Client: How does a small helical binder grip a patch where prolines, aliphatic side chains and exposed backbone sit among charged groups? My target is a bacterial transferase hexapeptide repeat protein from Bacillota.

Target: MIVGWEGKEPQLDLTVRMAENASAVGDVTAEAGVSLWYGAVVRGDISPIRIGRDTNIQDNAVIHGDPGVPTELGAQVSVGHSAVLHSCRVEDGCVIGMGAVVLKGCVIGAESMVAAGAVVAGGAIIPPGSLVVGVPGRVKRALTPEERQKLRDNAAEYLRLAAQLPQAEKRSRA

Starting minibinder: MSPAWEAYLKMVENNPKLIEIAQIIIDAEDAEEAYRRLRREHADDPAAVAAVDYMREYIRRYRARR

Predicted complex (target, then binder):
Amino acid sequence: MIVGWEGKEPQLDLTVRMAENASAVGDVTAEAGVSLWYGAVVRGDISPIRIGRDTNIQDNAVIHGDPGVPTELGAQVSVGHSAVLHSCRVEDGCVIGMGAVVLKGCVIGAESMVAAGAVVAGGAIIPPGSLVVGVPGRVKRALTPEERQKLRDNAAEYLRLAAQLPQAEKRSRA
Amino acid sequence: MSPAWEAYLKMVENNPKLIEIAQIIIDAEDAEEAYRRLRREHADDPAAVAAVDYMREYIRRYRARR
């Protein structure tokens, strides 16, 4: 479902793939190769949401934010099942584990992994290549080069799988 | 390539305790005070000083945007 909000329409690249029950609302920009999976909700009614190339938003993941604080995802990011991103920045090549929560003002540095179920408290700034675990989320260690490659491979795998989803044929009409 | 964060990761790989130092700065209410204290405490360890300096610049970059 692609829905305008207060005169702002989702701007989805022609290559975006979207499950029939996924939703994009309001001020949302999604670049080439982005996929929205089953039950994903990207709601840019309060603040803008920007999603970079080849990023996947998996089943039942939710992206929303507070006034004045946009949510920004880089390229080749994987947002795991039921993850919640709220007014944060996730740099290129990250994996946000299933059920993880990333709160307002957080920055997840490039090629980092936020473990399943972790809660990254508001304002945390995570360096690149980090493994973040727990509640509250803490940097446990650096990822190895091999582990970072697996994060990139995951995004590439989802890009390939997304070919089976419908194209998001509906563009916002001016 | 972005060599700055790759160099940081190599330092951390060689000395895992640098992750604990990074976490102290991340958790600090006053990141500049934590930076100065940690830099002073580890002054005789060039790798630790480099990691602390990197973390300071990284945090400043993103906190200025908020």
């Amino acid at each position: 479902m692609i829905v305008g909000w207060e005169g702002k329409e989702p701007q989805l690249d022609l290559t975006v793939r979207m499950a029939e029950n996924a939703s994009a609302v309001g001020d949302v920009t999604a670049e080439a190769g982005v996929s929205l999976w089953y039950g994903a909700v990207v709601r840019g009614d309060i603040s803008p949401i920007r999603i970079g190339r080849d990023t996947n938003i998996q089943d039942n993941a939710v992206i929303h934010g507070d006034p004045g604080v946009p949510t920004e995802l880089g390229a080749q990011v994987s947002v795991g099942h039921s993850a919640v991103l709220h007014s944060c920045r996730v740099e290129d090549g990250c994996v946000i584990g299933m059920g993880a929560v990333v709160l307002k003002g957080c920055v997840i540095g490039a090629e980092s992994m936020v473990a399943a179920g972790a809660v990254v408290a508001g304002g945390a700034i995570i360096p690149p290549g980090s493994l973040v675990v727990g509640v509250p989320g803490r940097v446990k260690r650096a990822l190895t080069p091999e582990e970072r490659q697996k994060l990139r491979d995951n995004a590439a795998e989802y890009l390939r799988l997304a070919a089976q989803l419908p194209q998001a044929e509906k563009r916002s009409r001016a | 390539m972005s060599p700055a964060w790759e160099a940081y990761l190599k330092m951390v790989e060689n000395n895992p305790k640098l992750i604990e130092i990074a976490q102290i700065i991340i958790d600090a209410e006053d990141a500049e005070e934590a930076y100065r204290r940690l830099r002073r405490e580890h002054a005789d360890d060039p790798a630790a000083v480099a990691a602390v300096d990197y973390m300071r610049e990284y945090i400043r970059r993103y906190r200025a945007r908020r």

Consultant: Initially, binder Tyr8, Ile26, Tyr54, Met55 and Tyr58 surround the target's Pro127–Pro128 loop. Residues numbered up to 66 here are the binder's, and higher ones the target's. All structures and outcomes are computed, with no binding measurements behind them.

Client: I only have budget for improvements. Does Ile19Val qualify?

Consultant: It doesn't; predicted binding is flat, so Ile19 stays. The shorter side chain in helix 2 trades target Val139 and Arg141 for Ala142.

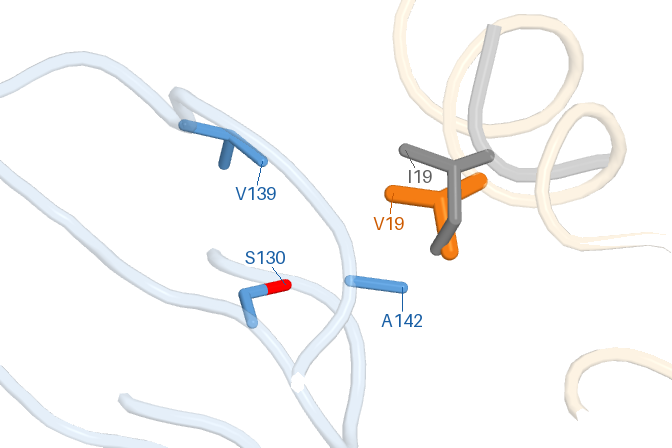
Ile19Val near target Ser130, Val139 and Ala142, with the old side chain gray, the new one orange and target residues blue. In every panel, a dashed line is a polar contact in that particular model; the discussion ignores those that don't recur across predictions.

Client: If we introduce Asp27Asn, should we expect improvement?

Consultant: Yes, improvement is expected, and this becomes the current lead. The neutral amide in helix 2 gives up a salt bridge to target Arg138, and Tyr8 leaves Pro127. Those losses don't explain the gain.

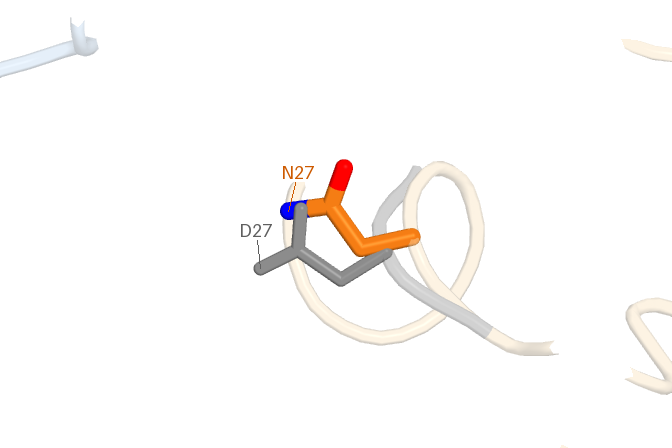
Asp27Asn, with no target residue close enough to draw.

Client: Would Ile19Met beat the current lead?

Consultant: Probably not; it is predicted to fall short. Both side chains touch target Pro127 and Ala142 in this background, so the cost may lie in methionine's greater flexibility.

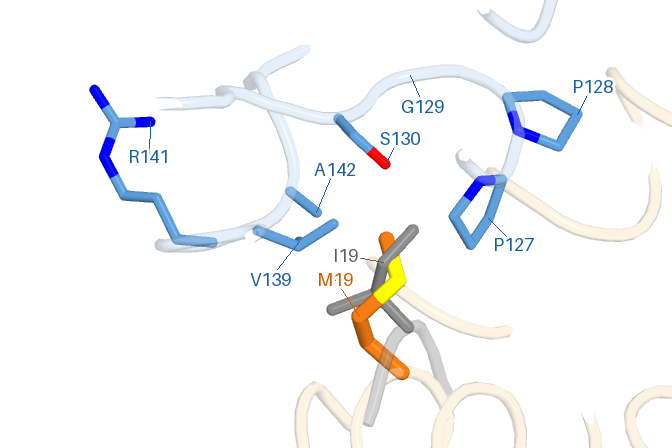
Ile19Met near target Pro127, Val139, Arg141 and Ala142.

Client: Does Leu9Lys + Gln23Phe merit my budget?

Consultant: No, predicted binding drops sharply. Leu9 in helix 1 rests against target Pro128 and Arg148, and Gln23 in helix 2 against Pro127 and Val139, but the mutant cannot be placed reliably. Charge repulsion from Arg148 or phenylalanine's bulk could be responsible.

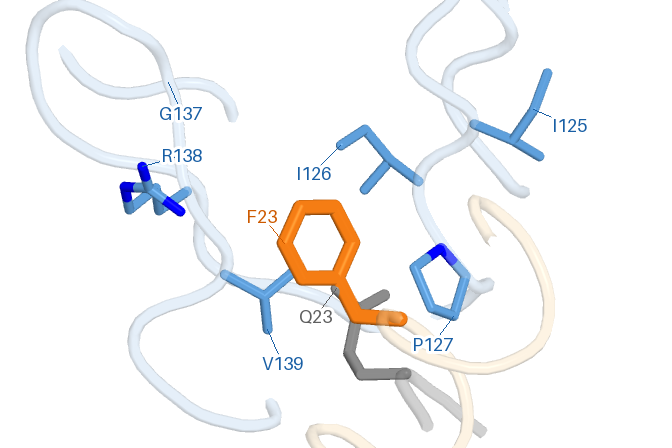
Gln23Phe near target Pro127, Arg138 and Val139.

Client: Should we expect a gain from Tyr54Leu + Tyr62Gln + Arg63Met?

Consultant: No, expect a steep decline. In the current lead, these helix 4 residues cover target Pro128, Arg89, Val107 and Ile125, and Tyr62 hydrogen-bonds to Glu91. The mutant has no dependable binding geometry, and no single substitution can be blamed.

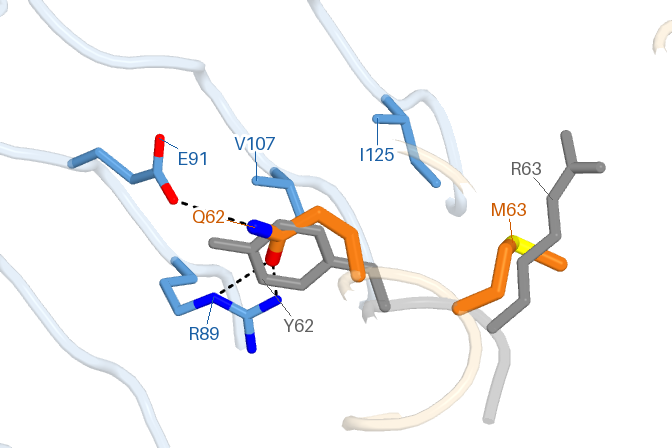
Tyr62Gln + Arg63Met near target Arg89, Glu91, Val107 and Ile125.

Client: If built, would Leu9Val outdo the current lead?

Consultant: Probably not; it falls far short in the predictions. Leucine reaches target Pro128 and Arg148, whereas valine leaves the binder's placement uncertain. Its shorter reach and poorer helix-forming tendency may both matter.

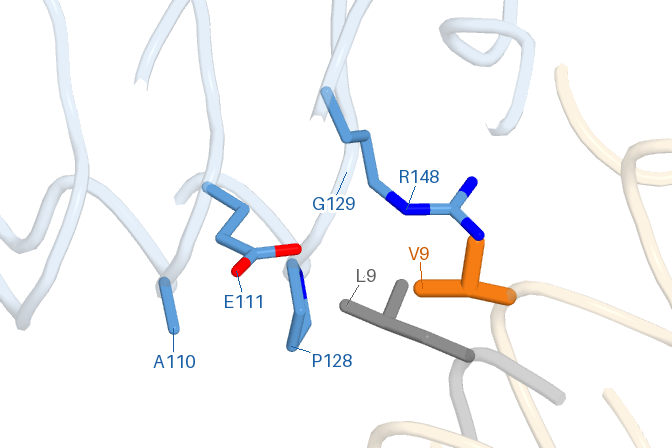
Leu9Val near target Pro128, Gly129 and Arg148.

Client: Is Met55Tyr worth funding?

Consultant: It isn't; computed binding falls heavily. Met55 in helix 4 lies against target Pro127, and no convincing complex emerges with tyrosine. A rigid ring plausibly crowds the space around the proline.

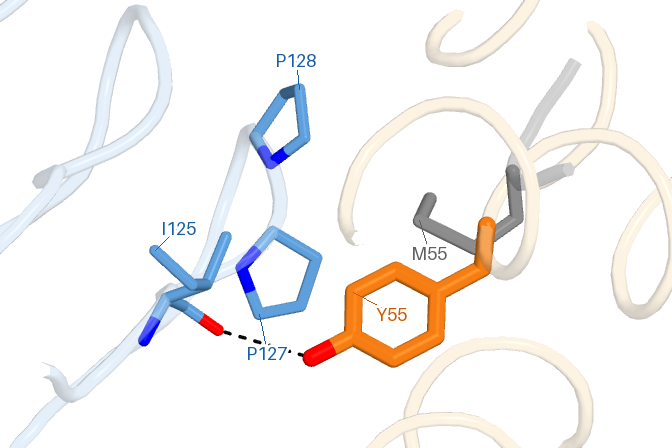
Met55Tyr near target Ile125, Pro127 and Pro128.

Client: Should Ile26Met + Arg65Met improve the binder?

Consultant: No, expect a decline. Position 26 in helix 2 still touches target Ile125 and Pro127, while Met65 in the tail removes a positive charge near Arg89. Gln23 gains a hydrogen bond to Val139's backbone, but Tyr58 loses its bond to Ile126's backbone and Tyr54 leaves Pro128. Those losses may outweigh the gains.

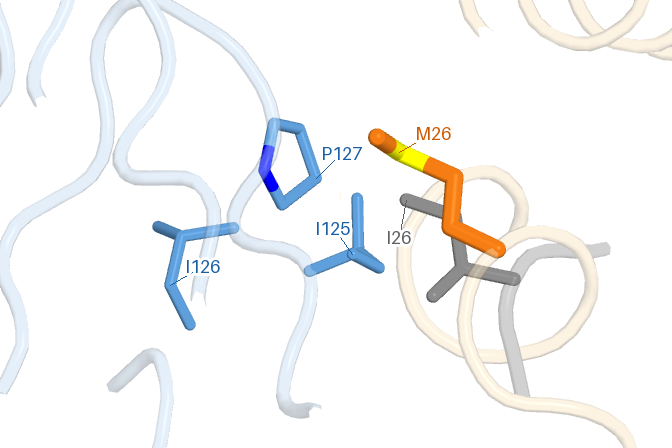
Ile26Met near target Ile125, Ile126 and Pro127.

Client: Would Arg63Leu bind better than the current lead?

Consultant: Probably not; it is predicted to be far weaker. Leucine still touches target Ile125, but Tyr54 loses Pro128, and Tyr58 loses both Ile125 and its bond to Ile126. Arginine may help seat helix 4 as a whole.

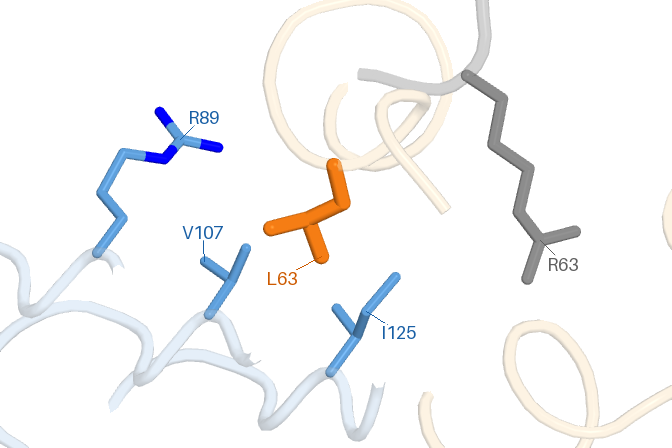
Arg63Leu near target Arg89, Val107 and Ile125.

Client: Does Tyr8Ala + Ala22Thr + Tyr62His qualify for the budget?

Consultant: It doesn't; modelled binding is much worse. In the current lead, Tyr8 meets target Pro128, Ala22 meets Pro127, and Tyr62 meets Arg89, Glu91 and Val107. The mutant's position is unresolved. Lost aromatic surface is one possible cause.

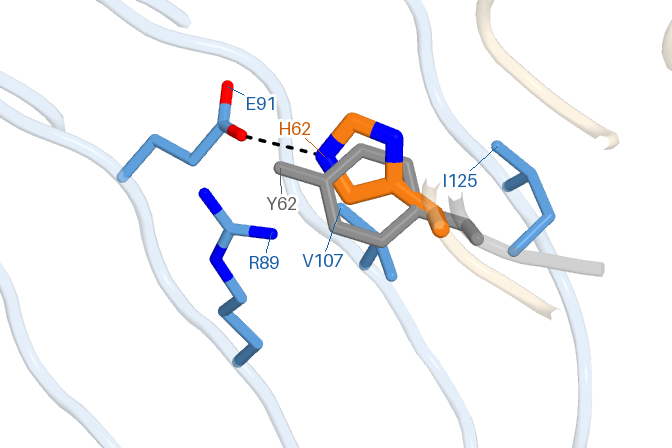
Tyr62His near target Arg89, Glu91, Val107 and Ile125.

Client: With Tyr8Thr + Arg63Ala, should we expect improvement?

Consultant: No, expect a large decline. Side chains that reach target Pro128 and Ile125 both shrink, and no trustworthy arrangement remains. Helices 1 and 4 may both lose purchase, though their effects cannot be separated.

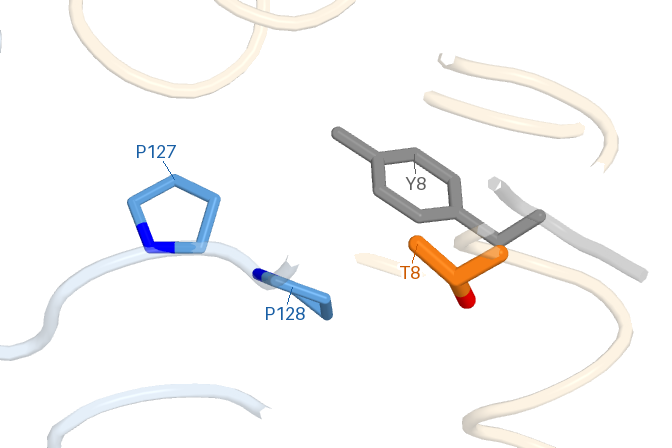
Tyr8Thr near target Pro127 and Pro128.

Client: Assuming Ala22Val + Tyr62Gln is built, does it beat the current lead?

Consultant: Most likely, by a wide predicted margin, and both substitutions carry forward. Val22 in helix 2 keeps the contact with target Pro127, offering more nonpolar surface. Gln62 retains tyrosine's Val107 contact and Glu91 hydrogen bond, touches Ile125, and bonds to Arg89 through both side chain and backbone. Elsewhere, Glu20 pairs with Arg138, and Tyr8 shifts from Pro128 to Pro127.

An amide can donate and accept hydrogen bonds, which may suit these oppositely charged neighbors. But Tyr62Gln also appears in a much weaker triple mutant, so neither substitution earns sole credit.

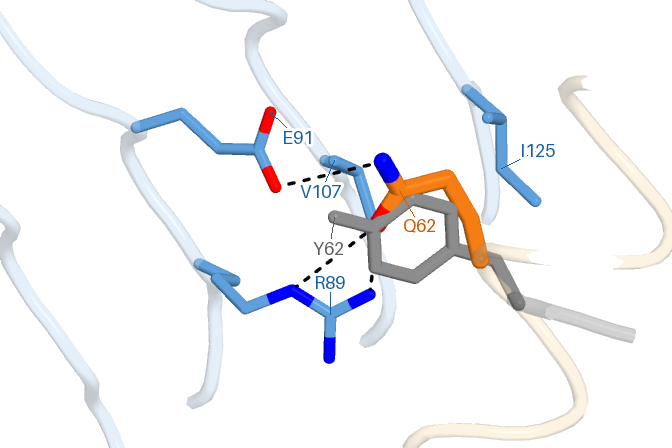
Tyr62Gln near target Arg89, Glu91, Val107 and Ile125.

Client: Can I justify spending on Trp5Arg + Asn27Asp + Arg63Lys?

Consultant: You can; predicted binding rises, making this the current lead. Arg5 in helix 1 keeps target Pro128 but gives up Ala110 and Glu111. Asp27 regains the Arg138 salt bridge as Glu20 loses it, Lys63 preserves the Ile125 contact, and Tyr58 gains a hydrogen bond to Glu91. Since removing Asp27 helps in the earlier background, its return need not be the cause.

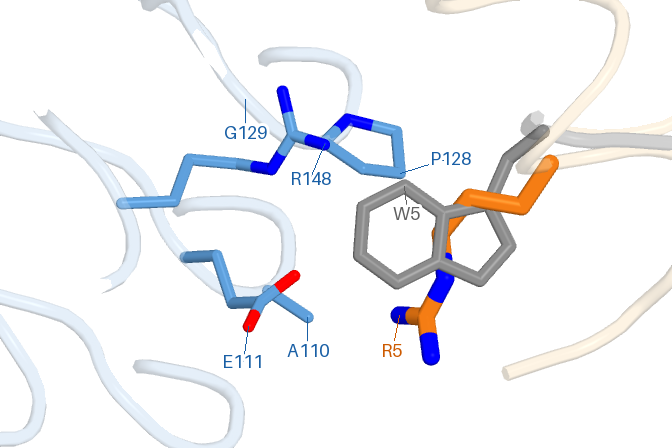
Trp5Arg near target Ala110, Glu111 and Pro128.

Client: Should we expect Glu13Ser + Arg66Ile to help?

Consultant: No, expect no meaningful change, and neither is kept. Serine loses Glu13's glancing contacts with target Ala142, Thr144 and Pro145, while position 66 has no lasting partner either way. Both loop positions seem peripheral.

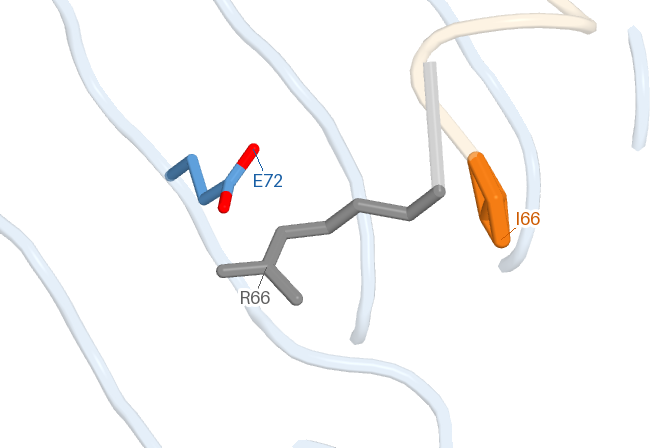
Arg66Ile with target Glu72.

Client: Would Glu13Asn overtake the current lead?

Consultant: Probably not; they are predicted to be even, so Glu13 stays. Asparagine only grazes target Ala142 and Thr144, suggesting that the charge here matters little.

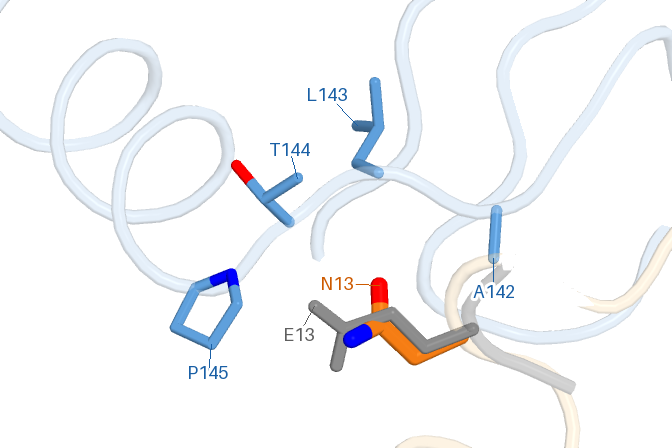
Glu13Asn near target Ala142, Thr144 and Pro145.

Client: Does Ile19Gln + Ile59Leu earn a place in the budget?

Consultant: It doesn't; predicted binding falls a long way. Gln19 trades target Val139 and Arg141 for Ala142, hydrogen-bonding to its backbone, while position 59 in helix 4 stays against Ile125. Tyr8 and Val22 both lose Pro127, which may cost more than the new contacts made by Arg5, Leu9 and Glu13 repay.

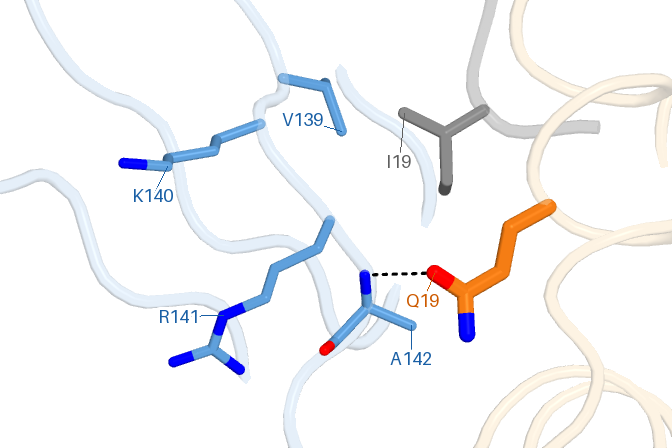
Ile19Gln near target Val139, Arg141 and Ala142.

Client: Which design comes out best overall?

Consultant: The one carrying Trp5Arg + Ala22Val + Tyr62Gln + Arg63Lys, with position 27 back to aspartate. It is predicted to bind far better than the start, with a confidently modelled interface.

Final sequence: MSPAREAYLKMVENNPKLIEIVQIIIDAEDAEEAYRRLRREHADDPAAVAAVDYMREYIRRQKARR

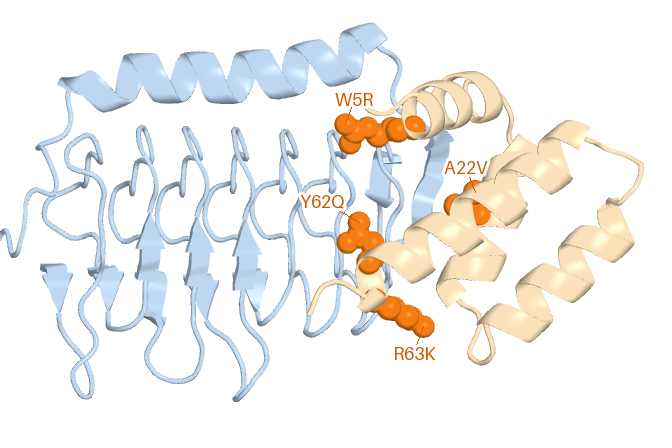
The final complex, with the target pale blue, the binder pale orange and side chains that differ from the start as orange spheres.

Client: So what does this target want from a binder?

Consultant: The predictions favor a snug nonpolar cradle around target Ile125, Pro127 and Pro128, built from binder tyrosines 8, 54 and 58 with Val22, Ile26, Met55 and Ile59. Leucine at 9 and a branched aliphatic residue at 19 flank it.

Around that core, they favor polar groups with matching partners: Tyr58 and Gln23 bonding to the backbone of target Ile126 and Val139, and Gln62, in Val22's company, bridging Arg89 and Glu91. Position 63 appears to prefer a long, positive side chain, whereas 13 and 66 look permissive, and a salt bridge at 27 is no guaranteed gain.

They argue against valine at 9, methionine at 19, tyrosine at 55 and leucine at 63. More broadly, they disfavor substitutions that keep their own contact while neighboring residues lose their hold on the proline loop.